Designing a minibinder against a helical face of Immunity protein 7

The surface covered by the binder on Immunity protein 7 from Chryseobacterium was mostly helical, with a patch of aromatic and aliphatic side chains set among acidic, basic and amide-bearing residues. All structures and binding effects described here were computed, not measured.

Target sequence, possibly a single domain of the protein: MFDYKGWLTLSYDPYEEDAIKLKEQISDLNEHIINLNNNAQFAKVINCNENYTLSLIGTLNHENGMINELKQLLNFIGKILPGTYGVIYYRDQDGLNYNSYIVLRLAKSKVEILSDYILSPCIPTIED

Starting binder, 64 residues: SADRARAEARFLQAAARSMARYLNNNADDGESYRVEVKGNTLYAYDDDGKVVDSFTFTLSLFRQ

Here is the predicted structure of the unmutated complex.
């Protein structure tokens, strides 16, 4: 079992937002992510009061290179939408860290890999 | 398959458009850029035909 879930607040410019350029890049981003939508994966840009959020959720039988695809997607978004920030949590139950999430954090056009100390470990001890 | 290849091409062309738009929106006066898809890589060229940026995708668009 491999699952991921996260969100990105989409932004064109980290200092002074440009709504026209933001919407233009989002239009192409929607075509870019359309192939992530199936019965096991969901990716959608949500507009709430001109706040654009990319929601990313998936549950797969196996990881099958999805970590690298998520990293590449975040790196590309950071290049064309530099004001964007957010996180994607993922867990590979077939991997070494089977009971923990790893966090991909996009901020300032940089993708960082972080350990999760908020939700992990996913299966608590009996004493809890 | 041909359907997978078309989906990958559409993906790469959309990425190329957004990269080119970003570069040209932020270009200084007299500068322009074009982005071409070669394989799974985007190449950005300036007016002199020099590569000024690139981005390579590893694509796995269909998962089980």
């Amino acid at each position: 079992m491999f699952d991921y879930k996260g969100w990105l607040t989409l932004s064109y410019d980290p200092y002074e937002e440009d709504a026209i350029k933001l919407k233009e890049q989002i239009s192409d981003l929607n075509e870019h992510i359309i192939n992530l939508n199936n019965n096991a994966q969901f990716a959608k840009v949500i507009n709430c009061n001109e706040n654009y959020t990319l929601s990313l959720i998936g549950t797969l039988n196996h990881e099958n290179g999805m970590i690298n695809e998520l990293k590449q997607l975040l790196n590309f978004i950071g290049k064309i939408l530099p004001g964007t920030y957010g996180v994607i949590y993922y867990r590979d139950q077939d991997g070494l860290n089977y009971n923990s999430y790893i966090v991909l954090r996009l901020a300032k056009s940089k993708v960082e890999i972080l350990s999760d100390y908020i939700l992990s470990p996913c299966i608590p001890t009996i004493e809890d | 398959s041909a359907d997978r290849a078309r989906a990958e091409a559409r993906f790469l062309q959309a990425a190329a458009r957004s990269m080119a738009r970003y570069l040209n929106n932020n270009a200084d006066d007299g500068e322009s850029y074009r982005v071409e898809v070669k394989g799974n890589t985007l190449y950005a060229y300036d007016d002199d035909g020099k590569v000024v940026d690139s981005f390579t995708f590893t694509l796995s668009l269909f998962r089980q």

At the outset, the binder's first helix ran past target residues E24, D28, E31 and H32. Its second and third strands lay against target F76, and its C-terminal loop reached target E69 and Q72. Each step mutated the incumbent, the best design so far, and was judged against it.

The first step, Y22→W, was predicted to impair binding and was discarded. From the first helix, tryptophan touched target Y12, I80 and P82, as tyrosine had. Binder N25 gained hydrogen bonds, but binder R21 lost one, and binder S18 and F55 lost contact with target I80 and K79, respectively. The larger ring may have shifted the surrounding interface.

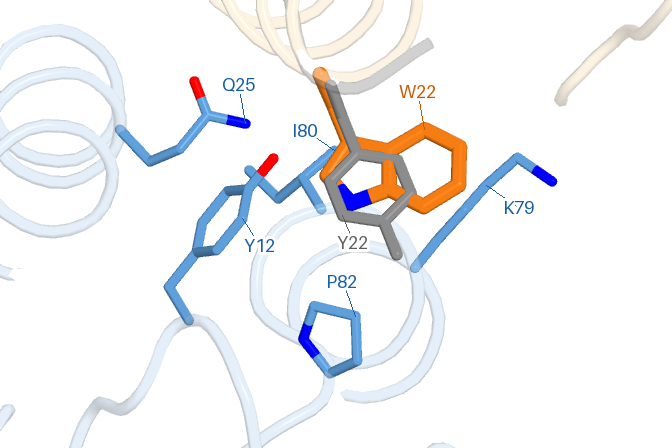
Y22→W, with the old side chain gray, the new one orange and target Y12, Q25, K79, I80 and P82 blue. Here and below, any dashes link polar atoms that lie close in one sampled model; the text goes by what most predictions agree on, which may be fewer bonds.

L61→K came out ahead in the prediction and became the incumbent. The leucine, in the C-terminal loop, had only grazed target E69, and lysine made no lasting contact. A positive charge might suit this acidic neighborhood, but the contacts did not explain the gain.

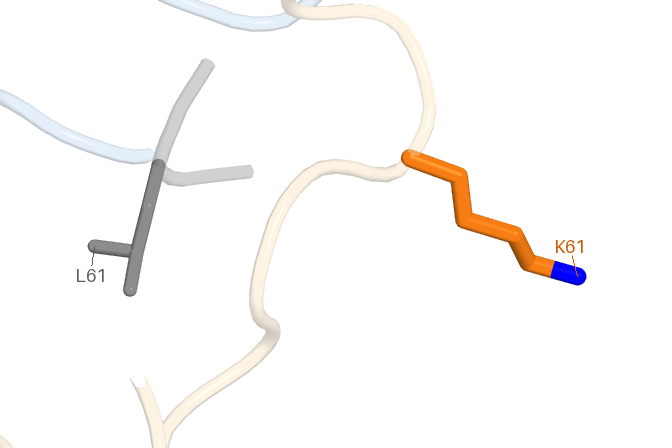
L61→K, with no target residue near enough to draw.

The predicted effect of A15→Q was positive, and the mutation was kept. Alanine, in the first helix, had rested against target F76. Glutamine preserved that contact, packed against target H32, and hydrogen-bonded to both H32 and the backbone of target D28. Its length and amide tip probably suited this border between nonpolar and polar surface. Nearby, binder R10 replaced R17 in a salt bridge to target E31, while binder A14 and F57 lost contact with H32.

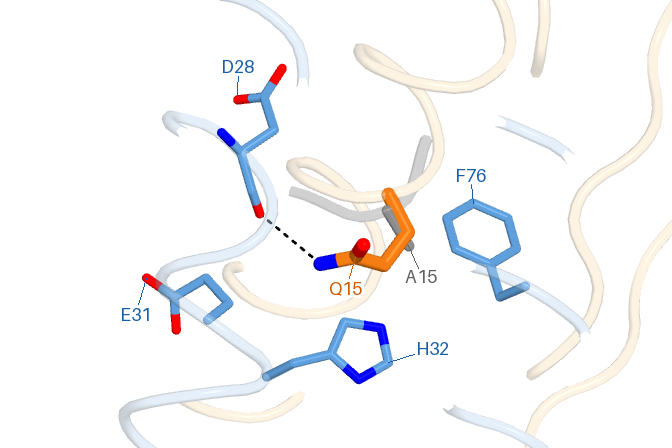
A15→Q among target D28, E31, H32 and F76.

A7→K/R10→N/S60→Y gave a far poorer predicted binder and was dropped. Binder A7 had made no stable contact, R10 had paired with target E31, and loop residue S60 had brushed target N64 and E69. The variant could not be placed reliably on the target. Losing the salt bridge or adding a bulky ring could have contributed, but the mutations were not separated.

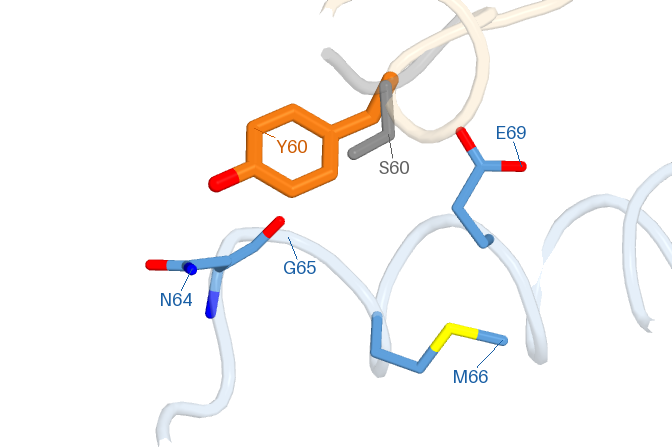
S60→Y near target N64, G65, M66 and E69.

With T58→E, the design came out behind in the prediction, so threonine stayed. This loop position bonded to target Q72 through its backbone with either side chain. Elsewhere, binder S18 gained a hydrogen bond to target Q25 and binder N25 lost one to target Y12. An added negative charge may have been unwelcome in a loop passing target E69.

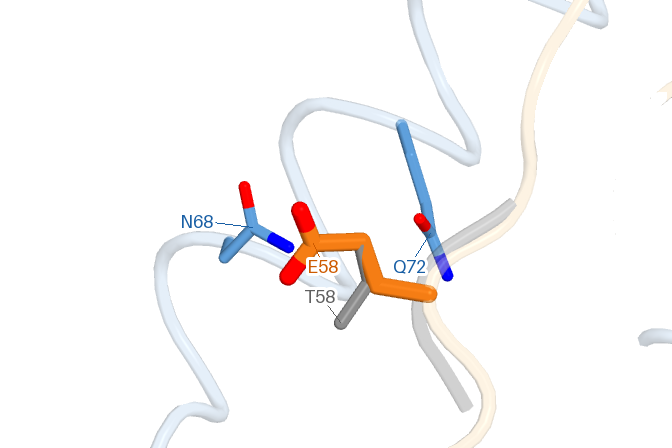
T58→E beside target N68 and Q72.

F55→L was predicted to impair binding severely and was rejected. From the third strand, phenylalanine had spanned target Q72, N75, F76 and K79, whereas the leucine variant had no dependable bound structure. Since leucine is also hydrophobic, the size or flat shape of the ring appeared to matter.

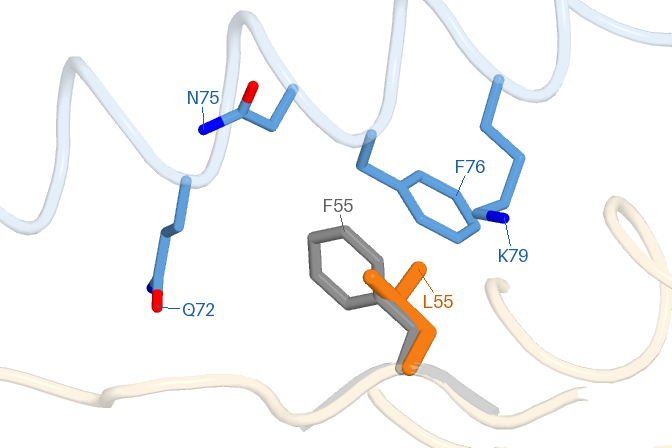
F55→L facing target Q72, N75, F76 and K79.

The combination R10→K/L42→R/F62→Q fell far behind in the prediction and was set aside, its position on the target uncertain. Lysine retained the charge with which binder R10 had engaged target E31, and loop residue F62 had lacked a steady partner. Binder L42, however, had lain against target F76. Putting a charge at that nonpolar contact was a plausible but unisolated cause.

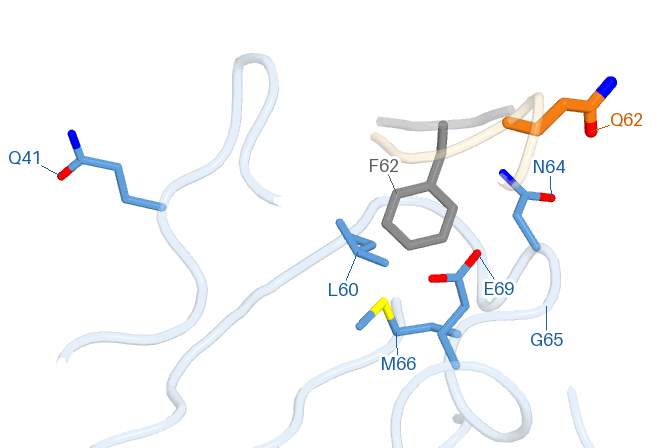
F62→Q with target Q41, L60, N64, G65, M66 and E69.

R63→K left predicted binding about the same, and the incumbent stood. At this stage neither side chain held a persistent contact from the C-terminal loop, consistent with a neutral exchange of one positive residue for another.

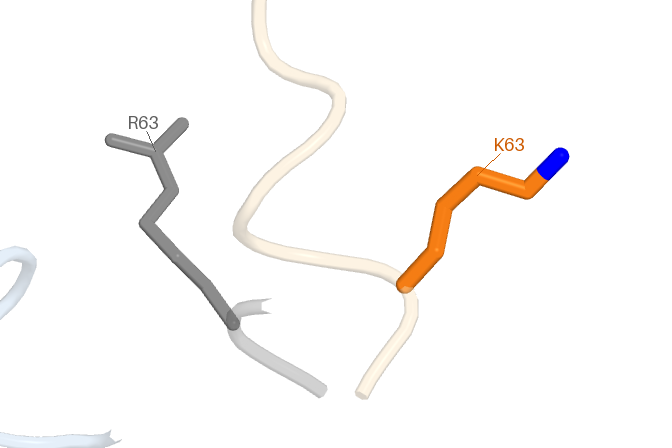
R63→K, with no target residue within drawing distance.

S18→H/N26→D/T58→R had a strongly negative predicted effect and was not retained. In the first helix, the small S18 had fitted against target D28 and I80, its backbone bonded to target Q25, while N26 had hydrogen-bonded to target Y12. The backbone of binder T58 had held target Q72. Histidine may have crowded the helix contact, but with three mutations and no trustworthy complex, the cause remained open.

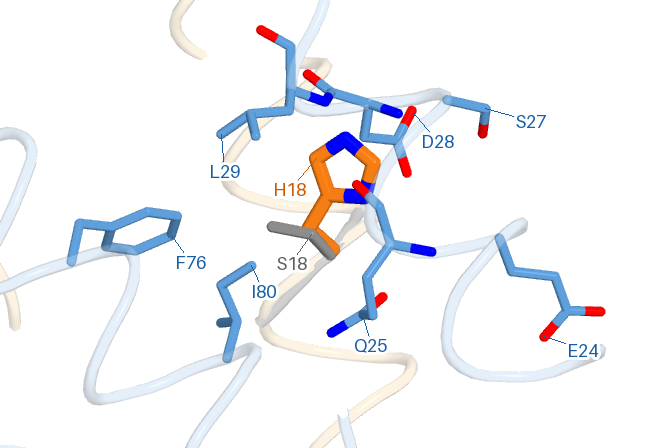
S18→H surrounded by target E24, Q25, S27, D28, L29, F76 and I80.

The prediction was essentially unchanged by N40→D, which was not adopted. This binder loop position did not engage the target as either an amide or an acid.

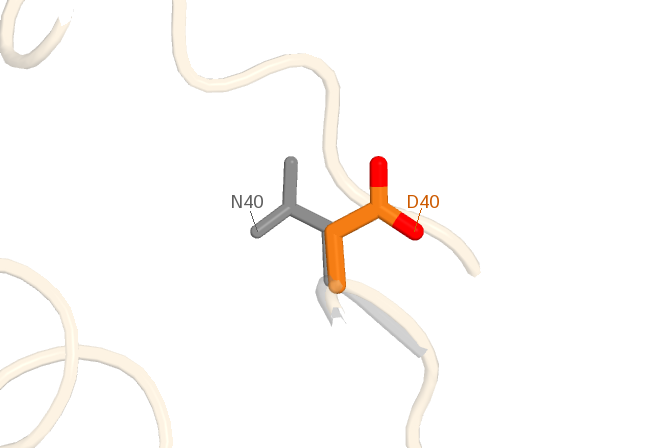
N40→D, with no target residue close enough to show.

F57→L made a much poorer predicted binder, so phenylalanine remained. Its ring had reached from the C-terminal loop to target Q72 and F76, and with leucine no convincing binding arrangement emerged. As at binder position 55, a smaller aliphatic group apparently could not replace aromatic packing.

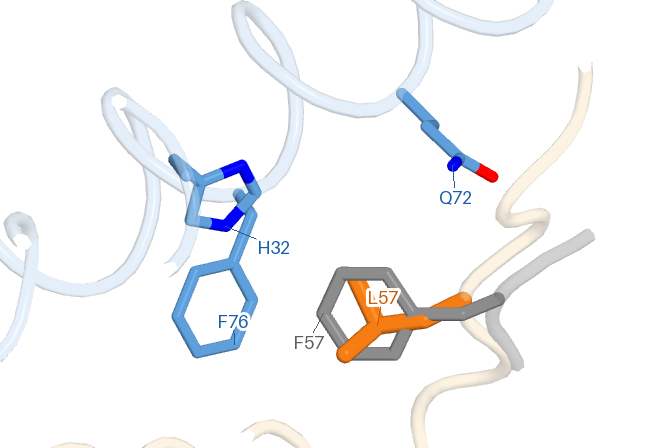
F57→L next to target H32, Q72 and F76.

L42→F came out far behind in the prediction and was discarded. Leucine had met target F76 from the second strand, but the variant could not be positioned with confidence. The space there probably accommodated a branched side chain better than another large, rigid ring.

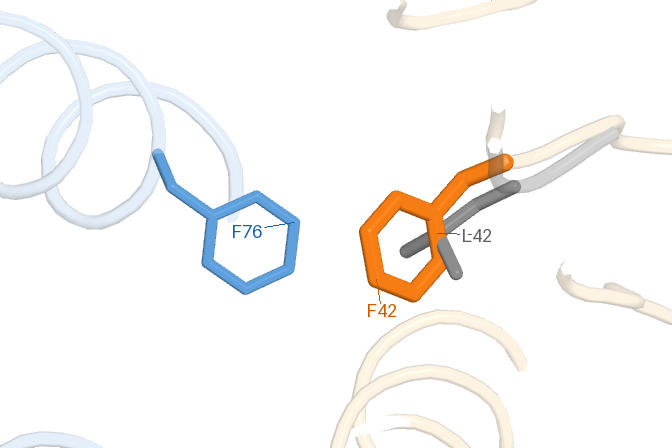
L42→F opposite target F76.

D47→K/L59→G/S60→L was predicted to improve binding, and all three loop mutations entered the incumbent. Binder L60 packed against target E69, which serine had only skimmed, and G59 touched it lightly. Position 47 had no steady contact before or after. Binder T58 also gained hydrogen bonds to target N68 and Q72. Glycine's flexibility and leucine's larger surface may have helped the loop settle, although no mutation could be credited alone.

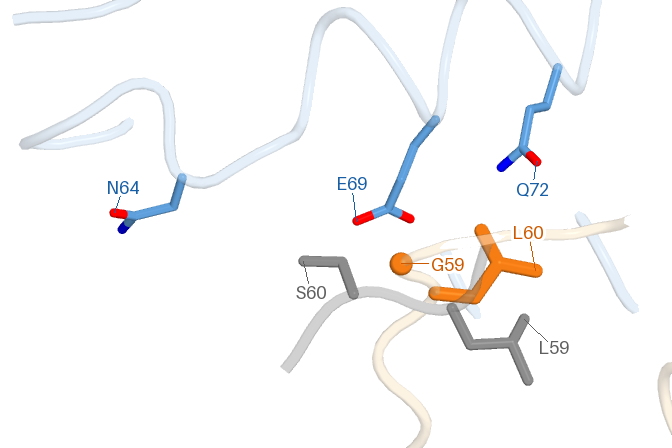
S60→L and L59→G alongside target N64, E69 and Q72.

For D53→P the predicted effect was sharply negative, and aspartate was retained. It had formed a salt bridge from the third strand to target K79. Proline removes both that charge and a backbone hydrogen-bond donor, so a lost ion pair, a distorted strand or both could explain why no reliable complex was found.

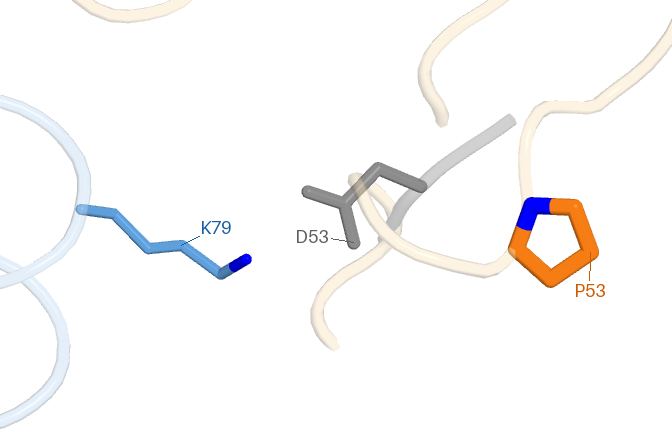
D53→P near target K79.

F11→D/S18→W/F55→T was predicted to impair binding greatly and went no further. Binder F11 had covered target E31 and H32, S18 had sat against target D28 and I80, and F55 had lain across target N75, F76 and K79. The variant's placement was unresolved. An acid near E31, excess bulk at position 18 and the missing ring at position 55 were all possible causes.

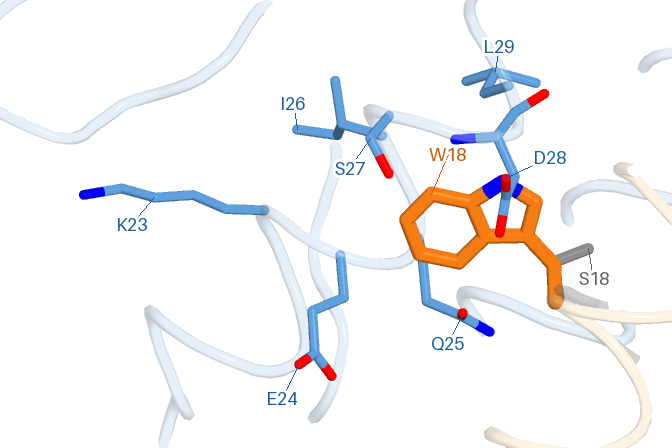
S18→W beside target residues K23 through L29.

R63→L proved a far poorer predicted binder and was rejected. In this incumbent, the loop arginine rested on target N38, whereas leucine only grazed target N37. Binder F11 also lost contact with target E31, and binder Q15 lost its bond to the backbone of target D28. Given the earlier tolerance of lysine, a long, positive side chain may be preferred, although that comparison involved a different loop sequence.

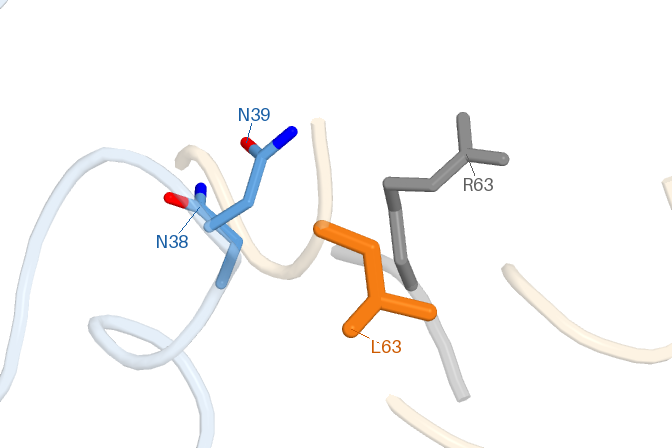
R63→L with target N38 and N39.

S18→M/M19→Y/F55→H came out far behind in the prediction, leaving the incumbent in place. It enlarged two helix residues, S18 against target D28 and I80, and M19 at the fringe of target F76 and I80. It also put a more polar ring where binder F55 had covered target N75, F76 and K79. Crowding and weaker hydrophobic packing were plausible, but no credible bound structure was available to distinguish them.

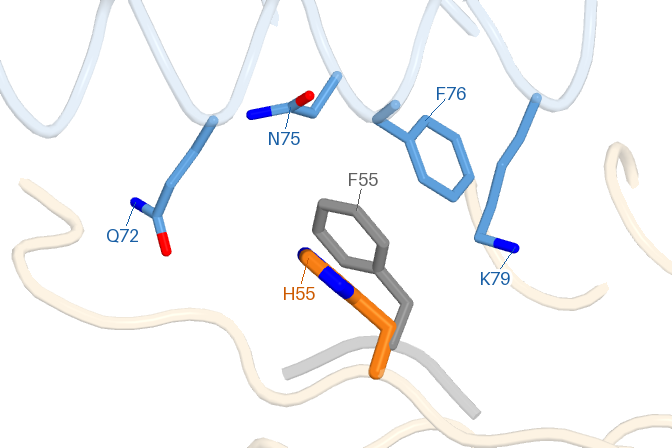
F55→H across from target Q72, N75, F76 and K79.

The best design overall carried A15→Q/D47→K/L59→G/S60→L/L61→K. It was a far better predicted binder than the start, with a confidently modelled interface. In this design, binder K61 also hydrogen-bonded to target N35 and the backbone of target N64.

Final binder sequence: SADRARAEARFLQAQARSMARYLNNNADDGESYRVEVKGNTLYAYDKDGKVVDSFTFTGLKFRQ

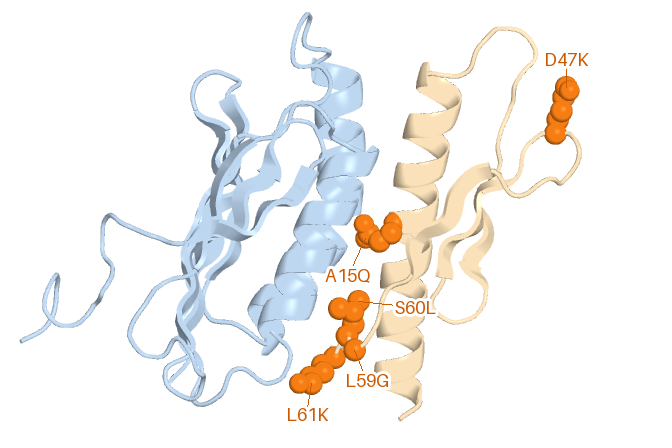
The whole final complex, with the target pale blue, the binder pale orange and side chains that differ from the start as orange spheres.

Taken together, the predictions favored a closely fitted hydrophobic cluster around target F76, with phenylalanine at binder positions 55 and 57 and leucine at 42. At its edges they favored glutamine at binder position 15, reaching target D28 and H32, aspartate at 53, facing target K79, and tyrosine over tryptophan at 22. Binder R10, R17 and R21 complemented the target's acidic E24, D28 and E31, though none was tested alone. A small residue at binder position 18 also seemed preferable, but larger ones appeared only alongside other mutations.

In the binder's C-terminal loop, the predictions favored lysine at 61, a long, positive residue at 63, and G59 with L60, a pair tested only together with K47. They argued against leucine at 55, 57 or 63, extra bulk at 42, proline at 53 and glutamate at 58.